# Mutational analysis of an antibody Fv designed against a Nocardiopsaceae carrier domain

The target was a carrier domain-containing protein from Nocardiopsaceae, possibly represented here by a single domain. The antibody faced a patch of helix and loop carrying both positive and negative charges. All structures and binding outcomes were computed, and none came from an assay.

Target sequence: MPSQNHLPSREEVSAWLAERVARHARLRPQDVEADRPLTDYGLDSVSVFVLCGEFEDRHRVQVEPTSVWEHPTVRTLTDLLMESVAARDTLPSGTSGGDL

Starting Fv: VH: QVQLQQPGAELVKPGASVRLSCKASGYTFTNYDIYWVRQRPGQGLQSIGGIIQRIDKINFNERFKTKATLTVDKSSSIAYLQLNSLTSEDSAVYYCTRSGSGESYSGWEYWGQGTLVTVSA VL: DIQMTQTTSSLSASLGDRVTISCRASQDISEYLNWYQQKPDGTVKLLIYYASNLHSGVSSRFSGSGSGTDYSLTIKNLEQEDIATYFCQQVYYSPDTFGGGTKLEIK

Here is the predicted structure of the unmutated complex.
């Protein structure tokens, strides 16, 4: 098990989101605009919740789903997901090395 | 029977403008994207840009930003490419093409026969 | 712009041969790569999408493979109708870009 997981960069998270949004909307990733509301791509709150869950599983993080429903875009959702990555980075001993 | 109909040829003078048409039939026009491709004599394919109709977005190759304008007439199911300030370097075949459906949506599934534009004094 | 390189611009082969056409992207395009066939009369057809998916109605003699920056199109059991120029296209980055093409001739 890699003790030093490569944490995703902001660019990697943004690109991952654009790919997922594009697949849902039957668009190419290049067609996804960072500041366009995800509802314009036909993503409802359930679809966004599923995306957050996929990110949680991929990176072993917790994402707060209720905050993503307020007019999400690729940019704002990237911000939220990067917060969950930063939170994971600050709590590693509390979940696996709690003997200290 | 999806079809994209283009005029076969256009002869224009240097400095003029031309508006190329692409008439779509056999499908719901606004559900798909239309792209334009240039092919100069003996050369490869070059993307000009396209109109992503569901989100009203124009994706443009910046090289064509001042040369070309993309529009659609949704009621007539016609896409247009306007070329401005024509020079001999604009002589080429211009294709329109449609996005794919289902799993092939990233591919360009249907192509027009192309319009040969000849810029001649 | 992403540069798409098809190093081989022209290729000669015999009927029944197996040929492979290469395409290299200037950076990772995550398999967002399509292959097109352009016949001598100018007619263009989609063959492969997403690097390896055969488009509906295209002969199973065609296959695509690759990932990252390196992709290929393979044609088995060449037939006379395969005389054409083959183009790769990336659709991951704006603007989408084509390779220079590989012209296939049959001896």
């Amino acid at each position: 098990m890699p003790s030093q997981n490569h944490l995703p960069s902001r660019e990697e998270v943004s690109a991952w989101l654009a790919e997922r949004v594009a697949r849902h909307a039957r668009l190419r990733p290049q067609d996804v605009e960072a500041d366009r509301p995800l509802t314009d791509y036909g993503l409802d709150s359930v679809s966004v919740f599923v995306l957050c869950g996929e990110f949680e599983d991929r990176h072993r993080v917790q994402v707060e789903p209720t905050s993503v429903w307020e007019h999400p875009t690729v940019r704002t959702l990237t911000d939220l997901l990067m917060e969950s990555v930063a939170a994971r980075d600050t709590l590693p001993s509390g979940t696996s090395g709690g003997d200290l | 029977q999806v079809q994209l109909q283009q005029p076969g040829a256009e002869l224009v003078k240097p400095g003029a403008s031309v508006r190329l048409s692409c008439k779509a039939s056999g499908y719901t026009f606004t559900n798909y994207d239309i792209y334009w491709v240039r092919q100069r004599p003996g050369q490869g394919l070059q993307s000009i840009g396209g109109i992503i109709q569901r989100i009203d977005k124009i994706n443009f190759n910046e090289r064509f930003k001042t040369k070309a304008t993309l529009t659609v007439d949704k009621s007539s199911s016609i896409a247009y490419l306007q070329l401005n300030s024509l020079t001999s370097e604009d002589s080429a075949v211009y294709y329109c093409t449609r996005s794919g459906s289902g799993e092939s949506y990233s591919g360009w599934e249907y192509w027009g026969q192309g319009t040969l534009v000849t810029v001649s004094a | 712009d992403i540069q798409m390189t098809q190093t081989t611009s022209s290729l000669s082969a015999s009927l029944g041969d197996r040929v492979t056409i290469s395409c290299r992207a200037s950076q990772d395009i995550s398999e967002y790569l399509n292959w097109y066939q352009q016949k001598p009369d100018g007619t263009v057809k989609l063959l492969i999408y997403y690097a390896s998916n055969l488009h509906s109605g295209v002969s199973s003699r065609f296959s695509g493979s690759g990932s990252g920056t390196d992709y290929s199109l393979t044609i088995k059991n060449l037939e006379q109708e395969d005389i054409a120029t083959y183009f790769c296209q990336q659709v991951y980055y704006s603007p989408d870009t084509f390779g220079g093409g590989t012209k296939l001739e049959i001896k």

Numbering is sequential along each chain. Antibody residues are labelled heavy or light where introduced, and the others belong to the target.

In the starting model, heavy CDR-H2 reached from Ala25 to Tyr41, heavy CDR-H3 covered Arg26 and Leu27, and the light chain met Glu19 and Arg28 through Gln30. Each design was built from and compared with the best so far, called the reference, which was initially the starting Fv.

## 1. Heavy 54 and 105, light 32

With heavy arginine 54 to glycine, heavy tyrosine 105 to phenylalanine and light tyrosine 32 to asparagine in place, the target was predicted to be engaged worse than by the reference. Phe105 still rested against Arg26 and Leu27, and Asn32 hydrogen-bonded to Glu19. Gly54 removed a like charge near Arg26 but also a hydrogen bond to the Ala25 backbone, which may have mattered more.

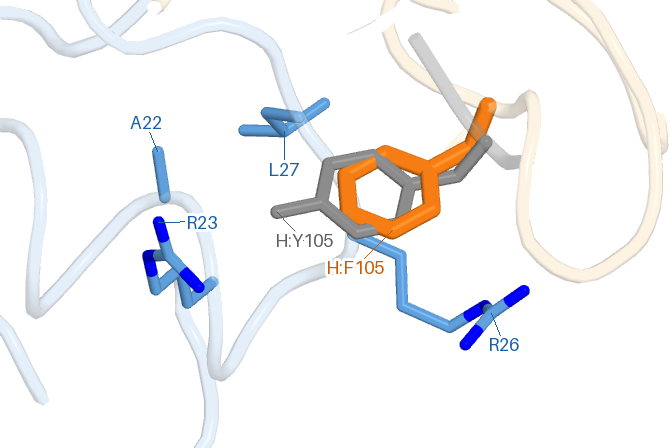
Heavy tyrosine 105 to phenylalanine near Arg26 and Leu27, with the old side chain gray, the new one orange and target residues blue. Throughout, dashed lines are the polar contacts of just the one model drawn; some don't hold up in repeat predictions, and the text doesn't count them.

## 2. Heavy 35, 57 and 59

Predicted affinity following heavy tyrosine 35 to asparagine, lysine 57 to arginine and asparagine 59 to lysine was far lower. No reliable complex emerged. Tyr35 had lain against Arg28, while Lys57 and Asn59 had hydrogen-bonded to Asp31. A long, charged lysine may have fitted poorly where a short amide had served.

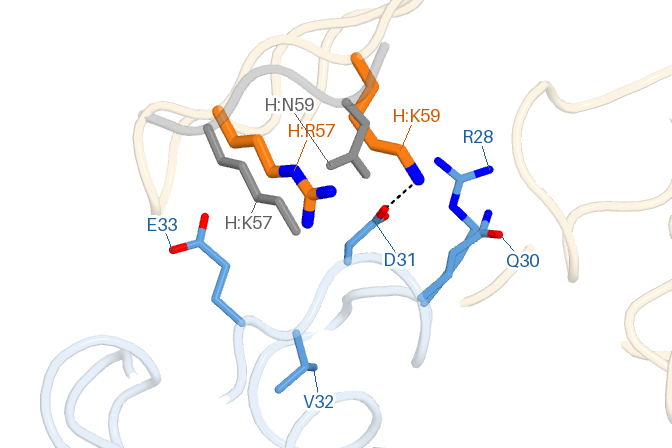
Heavy lysine 57 to arginine and asparagine 59 to lysine near Gln30, Asp31 and Glu33.

## 3. Heavy 55 and 102, light 96

Modelled binding after heavy isoleucine 55 to leucine, heavy glycine 102 to alanine and light aspartate 96 to glutamate was much weaker. The antibody could not be placed reliably. Ile55 had nestled against Arg36 and Tyr41, Gly102 had grazed Arg26, and Asp96 had formed a salt bridge with Arg28. Although conservative, the mutations may together have upset a close fit.

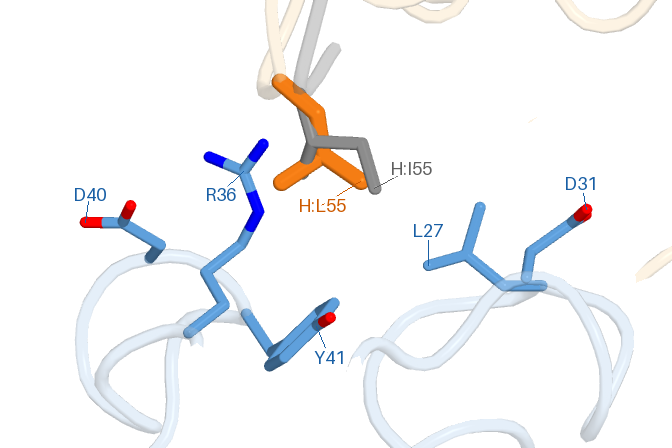
Heavy isoleucine 55 to leucine near Arg36 and Tyr41.

## 4. Heavy 57 and 106, light 92

With heavy lysine 57 to leucine, heavy serine 106 to threonine and light tyrosine 92 to methionine, predicted engagement was better. Leu57 traded hydrogen bonds to the target backbone for close contact with Asp31, and stayed against Glu33. Met92 kept the main-chain bond to Gln30, while Thr106 made no lasting contact. New hydrogen bonds from heavy Asn59 to Gln30 and light Tyr32 to Glu19 may have helped. This design became the reference.

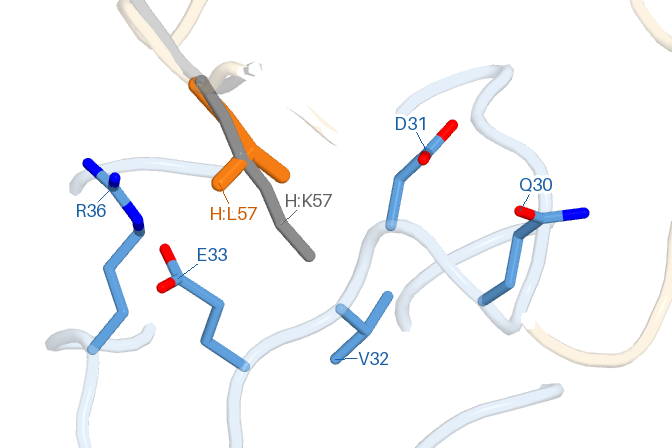
Heavy lysine 57 to leucine near Asp31 and Glu33.

## 5. Heavy 52 and 105, light 94

Computed affinity following heavy isoleucine 52 to tyrosine, heavy tyrosine 105 to glutamine and light serine 94 to leucine was far lower. The binding mode was unresolved. Larger residues may have crowded Asp31 and Gln30, which Ile52 and Ser94 respectively had touched, and Gln105 offered no ring to cover Arg26 and Leu27.

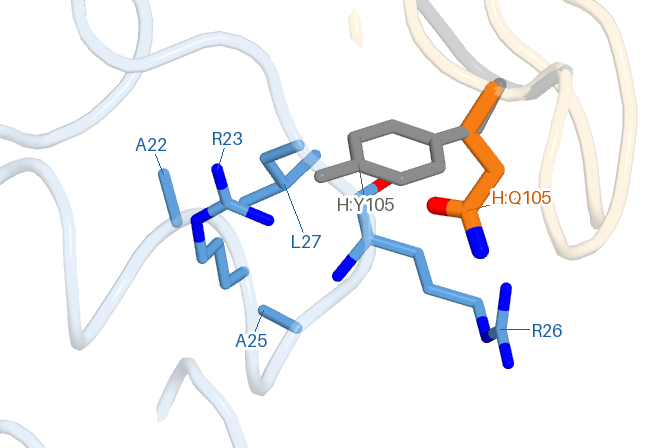
Heavy tyrosine 105 to glutamine near Arg26 and Leu27, overlaid on the reference pose.

## 6. Heavy 58, light 92 and 94

Binding after heavy isoleucine 58 to threonine, light methionine 92 to arginine and light serine 94 to proline was predicted to be much weaker. No dependable pose was found. Ile58 had made no persistent contact, but Met92 and Ser94 had both met Gln30. Proline restricts the backbone and may have distorted CDR-L3 there.

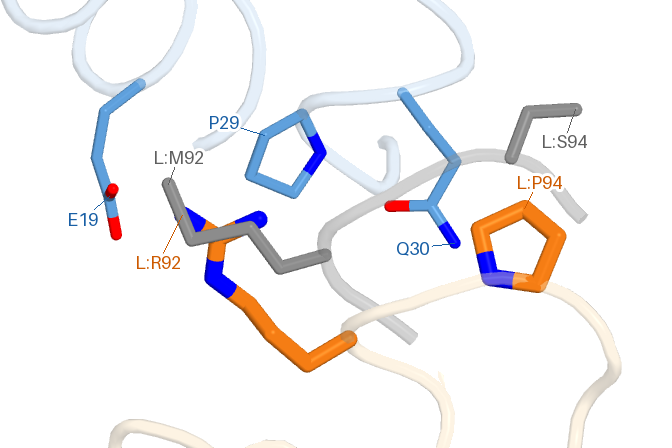
Light methionine 92 to arginine and serine 94 to proline near Pro29 and Gln30.

## 7. Heavy 52, light 91 and 94

With heavy isoleucine 52 to arginine, light valine 91 to phenylalanine and light serine 94 to proline, modelled engagement was far worse. The complex was too uncertain to interpret. Arginine offered a charge complementary to Asp31, but it and Phe91 added bulk where compact residues had fitted against Asp31 and Arg28.

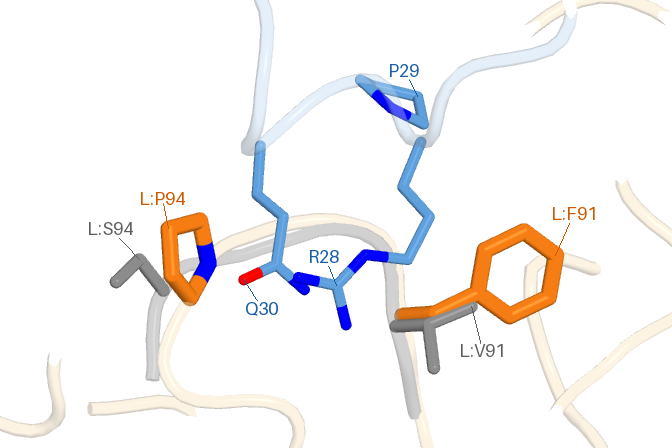
Light valine 91 to phenylalanine and serine 94 to proline near Arg28 and Gln30, overlaid on the reference pose.

## 8. Heavy 52, light 91 and 93

Predicted affinity following heavy isoleucine 52 to asparagine, light valine 91 to glutamate and light tyrosine 93 to asparagine fell sharply. No credible arrangement was obtained. Tyr93 had only brushed Gln30, so the loss of the branched nonpolar residues beside Asp31 and Arg28 seemed the likelier cause.

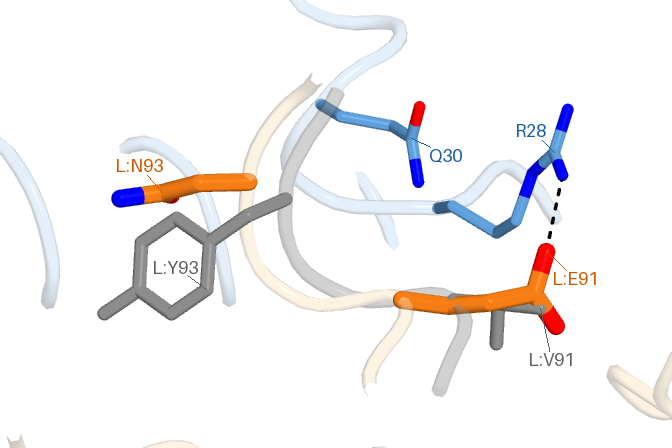
Light valine 91 to glutamate and tyrosine 93 to asparagine near Arg28 and Gln30.

## 9. Heavy 105, light 32 and 94

Computed binding after heavy tyrosine 105 to tryptophan, light tyrosine 32 to arginine and light serine 94 to threonine was much weaker. The antibody's position was uncertain. All three side chains grew, possibly disturbing the fit of Tyr105 against Arg26 and Leu27, Tyr32 against Glu19 and Pro29, or Ser94 against Gln30.

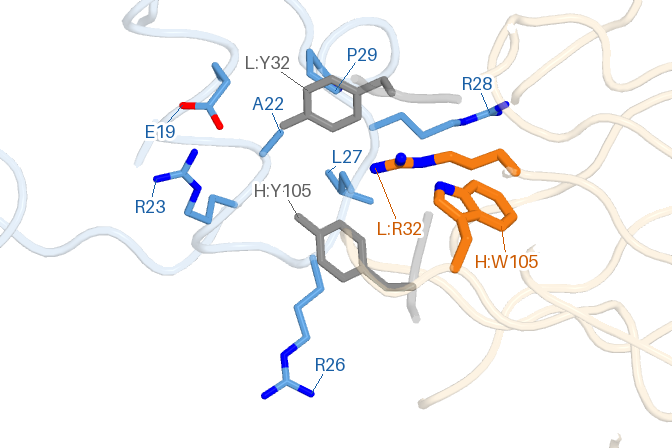
Heavy tyrosine 105 to tryptophan and light tyrosine 32 to arginine near Glu19, Arg26, Leu27 and Pro29.

## 10. Heavy 33 and 55, light 91

With heavy aspartate 33 to proline, heavy isoleucine 55 to asparagine and light valine 91 to aspartate, the target was predicted to be engaged far worse. Pro33 removed a like charge near Asp31 and touched Leu27, and Asp91 kept valine's contacts. However, Asn55 lost Tyr41, heavy Arg54 lost its bonds to the Ala25 and Arg26 backbone, and light Tyr50 lost its bond to Arg23. These losses apparently outweighed the relieved repulsion.

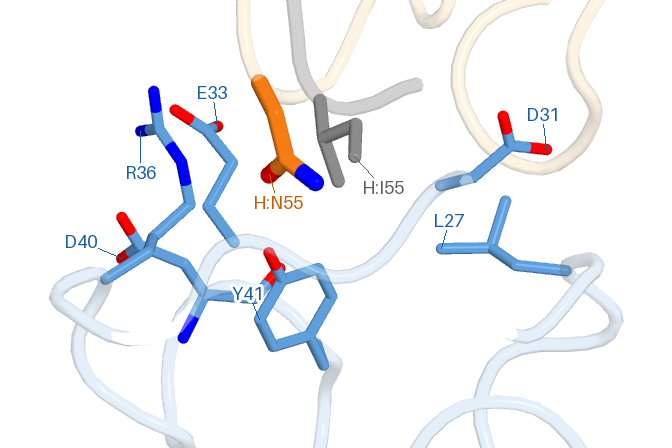
Heavy isoleucine 55 to asparagine near Arg36 and Tyr41.

## 11. Heavy 55, 56 and 59

Modelled affinity following heavy isoleucine 55 to tyrosine, aspartate 56 to glutamate and asparagine 59 to tyrosine was far lower. Tyr55 reached Ala25, Leu27 and Tyr41 but gave up the backbone hydrogen bond to Arg36, from which Glu56 also withdrew. Tyr59 held Gln30 but not Asp31. The larger rings seemed to gain contacts at the expense of more useful ones.

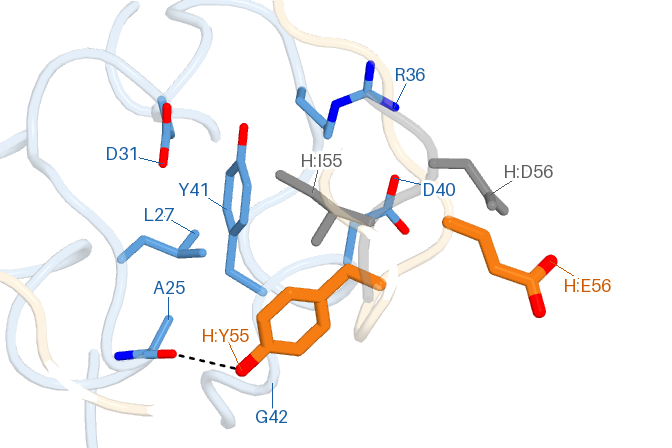
Heavy isoleucine 55 to tyrosine and aspartate 56 to glutamate near Ala25, Leu27, Arg36 and Tyr41.

## 12. Light 32, 91 and 96

Predicted binding after light tyrosine 32 to histidine, valine 91 to proline and aspartate 96 to glutamate was about the same. The pose, however, was different. His32 hydrogen-bonded to Glu11 instead of Glu19, while Pro91 and Glu96 left Arg28 and lightly touched Ser9. The tie therefore did not show that the original site tolerated these mutations, and the reference was retained.

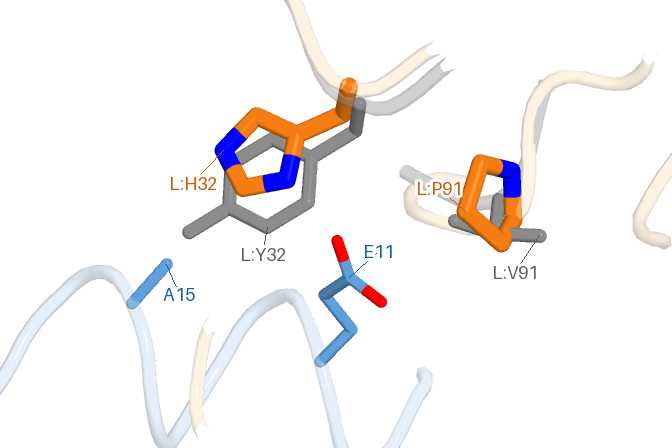
Light tyrosine 32 to histidine and valine 91 to proline near Glu11 and Ala15, with the reference overlaid on the new pose.

## 13. Heavy 52 and 103, light 96

With heavy isoleucine 52 to asparagine, heavy glutamate 103 to aspartate and light aspartate 96 to serine, computed engagement was far worse. No trustworthy complex formed. Glu103 had made no stable contact, which pointed toward the loss of Ile52 against Asp31 or of the charge that had paired with Arg28.

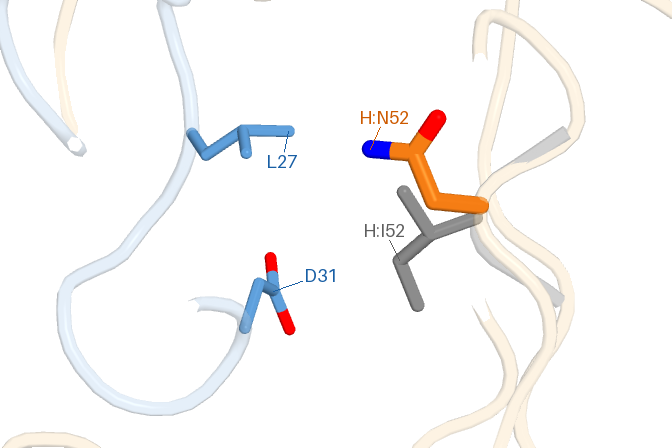
Heavy isoleucine 52 to asparagine near Leu27 and Asp31.

## 14. Heavy 35 and 108, light 32

Predicted affinity following heavy tyrosine 35 to serine, heavy tryptophan 108 to tyrosine and light tyrosine 32 to arginine was far lower. The pose shifted. Ser35 lost contact with Arg28, Tyr108 remained marginal, and Arg32 only skimmed Glu19 and Pro29. Heavy Asp33 gained a salt bridge with Arg28, but CDR-H2 lost contacts with Asp31, Glu33 and Arg36. The two replaced tyrosines may have helped seat the antibody.

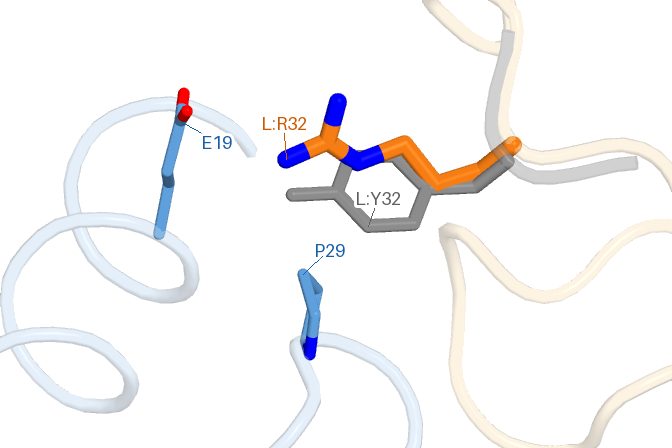
Light tyrosine 32 to arginine near Glu19 and Pro29, with the reference overlaid on the new pose.

## 15. Heavy 55 and 108, light 93

Modelled binding after heavy isoleucine 55 to threonine, heavy tryptophan 108 to arginine and light tyrosine 93 to arginine was weaker. The smaller Thr55 held Arg36 but lost Tyr41, Arg108 brought a like charge close to Arg28, and Arg93 stayed peripheral. A new salt bridge between heavy Glu103 and Arg26 apparently did not compensate.

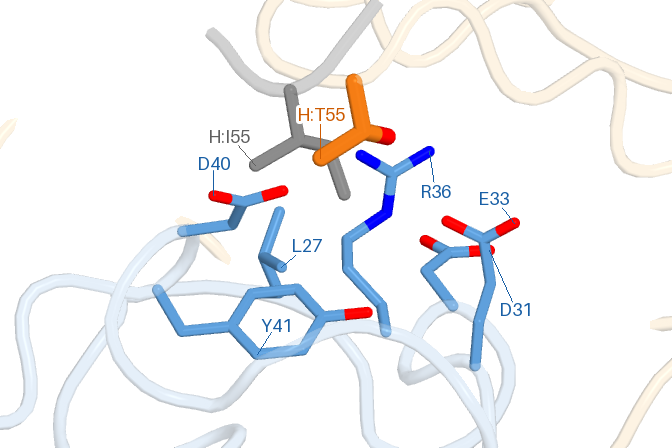
Heavy isoleucine 55 to threonine near Arg36 and Tyr41.

## 16. Heavy 57, 101 and 108

With heavy leucine 57 to arginine, serine 101 to proline and tryptophan 108 to phenylalanine, the target was predicted to be engaged better. Arg57 formed a salt bridge with Glu33 and a hydrogen bond to the Asp31 backbone. Pro101, unlike serine, lay against Arg26 and bonded to it through the main chain, while Phe108 only grazed Gln30. Arg28 switched its salt bridge from light Asp96 to heavy Asp33.

Arg57 had also appeared in design 2, so its effect could not be separated from the accompanying mutations. The present design became the reference.

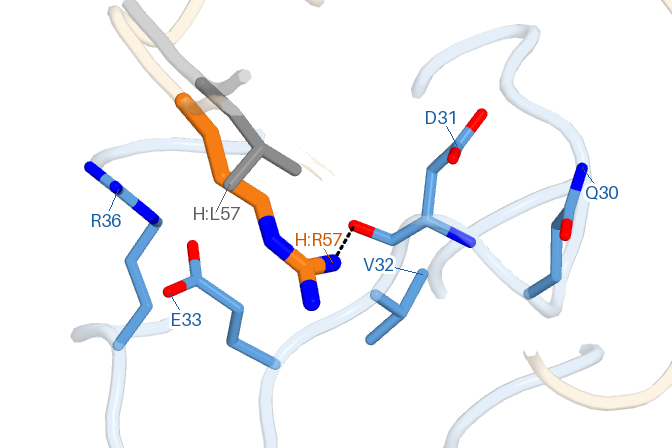
Heavy leucine 57 to arginine near Asp31 and Glu33.

## 17. Heavy 55, 102 and 103

Computed affinity following heavy isoleucine 55 to aspartate, glycine 102 to glutamine and glutamate 103 to glutamine was far lower. The pose could not be established. Asp55 put a charge where a nonpolar residue had met Tyr41. The other mutations may have disturbed CDR-H3 beside Arg26, to which the Gly102 backbone had bonded.

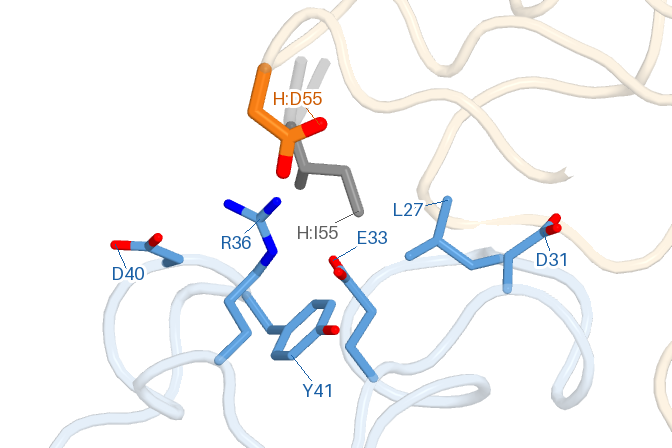
Heavy isoleucine 55 to aspartate near Arg36, Asp40 and Tyr41, overlaid on the reference pose.

## 18. Heavy 57, light 91 and 92

Predicted binding after heavy arginine 57 to lysine, light valine 91 to threonine and light methionine 92 to tyrosine was weaker. Lys57 kept the bond to the Asp31 backbone but lost the Glu33 salt bridge, suggesting that positive charge alone was insufficient. Thr91 lost the main-chain bond to Gln30, and Tyr92 no longer reached Ala15.

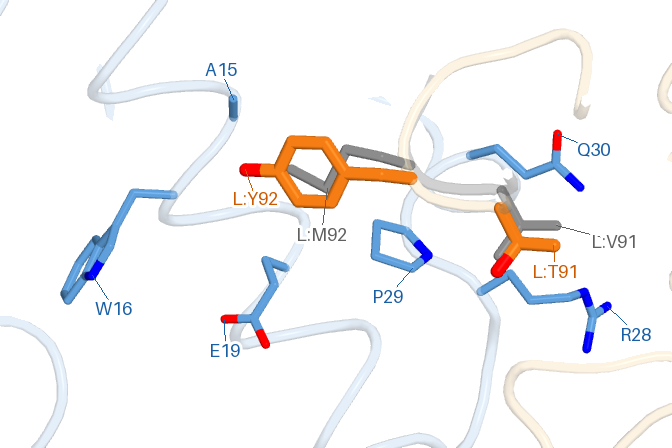
Light methionine 92 to tyrosine and valine 91 to threonine near Ala15, Glu19, Pro29 and Gln30.

## Final design and interface requirements

Design 16 was the best overall, with a confidently modelled interface and far better predicted binding than the start. It differed from the starting Fv at heavy Arg57, Pro101, Thr106 and Phe108 and light Met92.

Final Fv: VH: QVQLQQPGAELVKPGASVRLSCKASGYTFTNYDIYWVRQRPGQGLQSIGGIIQRIDRINFNERFKTKATLTVDKSSSIAYLQLNSLTSEDSAVYYCTRSGPGESYTGFEYWGQGTLVTVSA VL: DIQMTQTTSSLSASLGDRVTISCRASQDISEYLNWYQQKPDGTVKLLIYYASNLHSGVSSRFSGSGSGTDYSLTIKNLEQEDIATYFCQQVMYSPDTFGGGTKLEIK

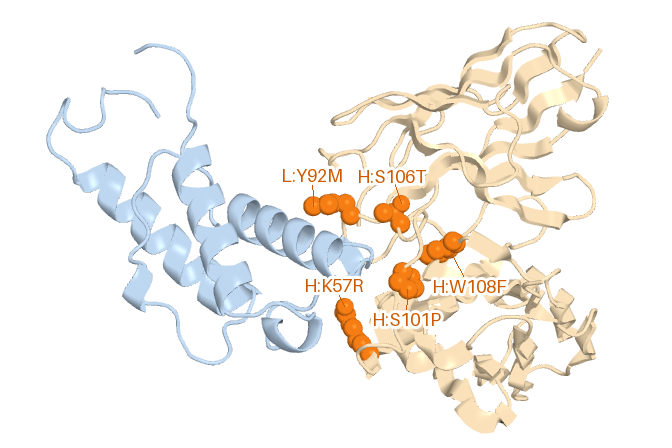
The final complex, with the target pale blue, the antibody pale orange and side chains that differ from the start as orange spheres.

Because mutations always came in threes, preferences at single positions remained inferences. In the heavy chain, the predictions favored branched nonpolar residues at 52 and 55, against Asp31 and Tyr41 respectively, and a compact amide at 59 for Gln30 and Asp31. They also favored Arg57 opposite Glu33, Asp33 opposite Arg28, Tyr35 bonding to Gln30 and Asp31, and Arg54 bonding to the target backbone. Pro101, Gly102 and the Tyr105 ring suited the surface around Arg26 and Leu27.

In the light chain, the predictions favored Tyr32 and flexible Met92 against Glu19 and Pro29, with compact Val91, Ser94 and Asp96 around Gln30. They disfavored designs that replaced heavy Ile52, heavy Ile55 or light Ser94, put arginine at light 32, or added positive charge at heavy 108 beside Arg28.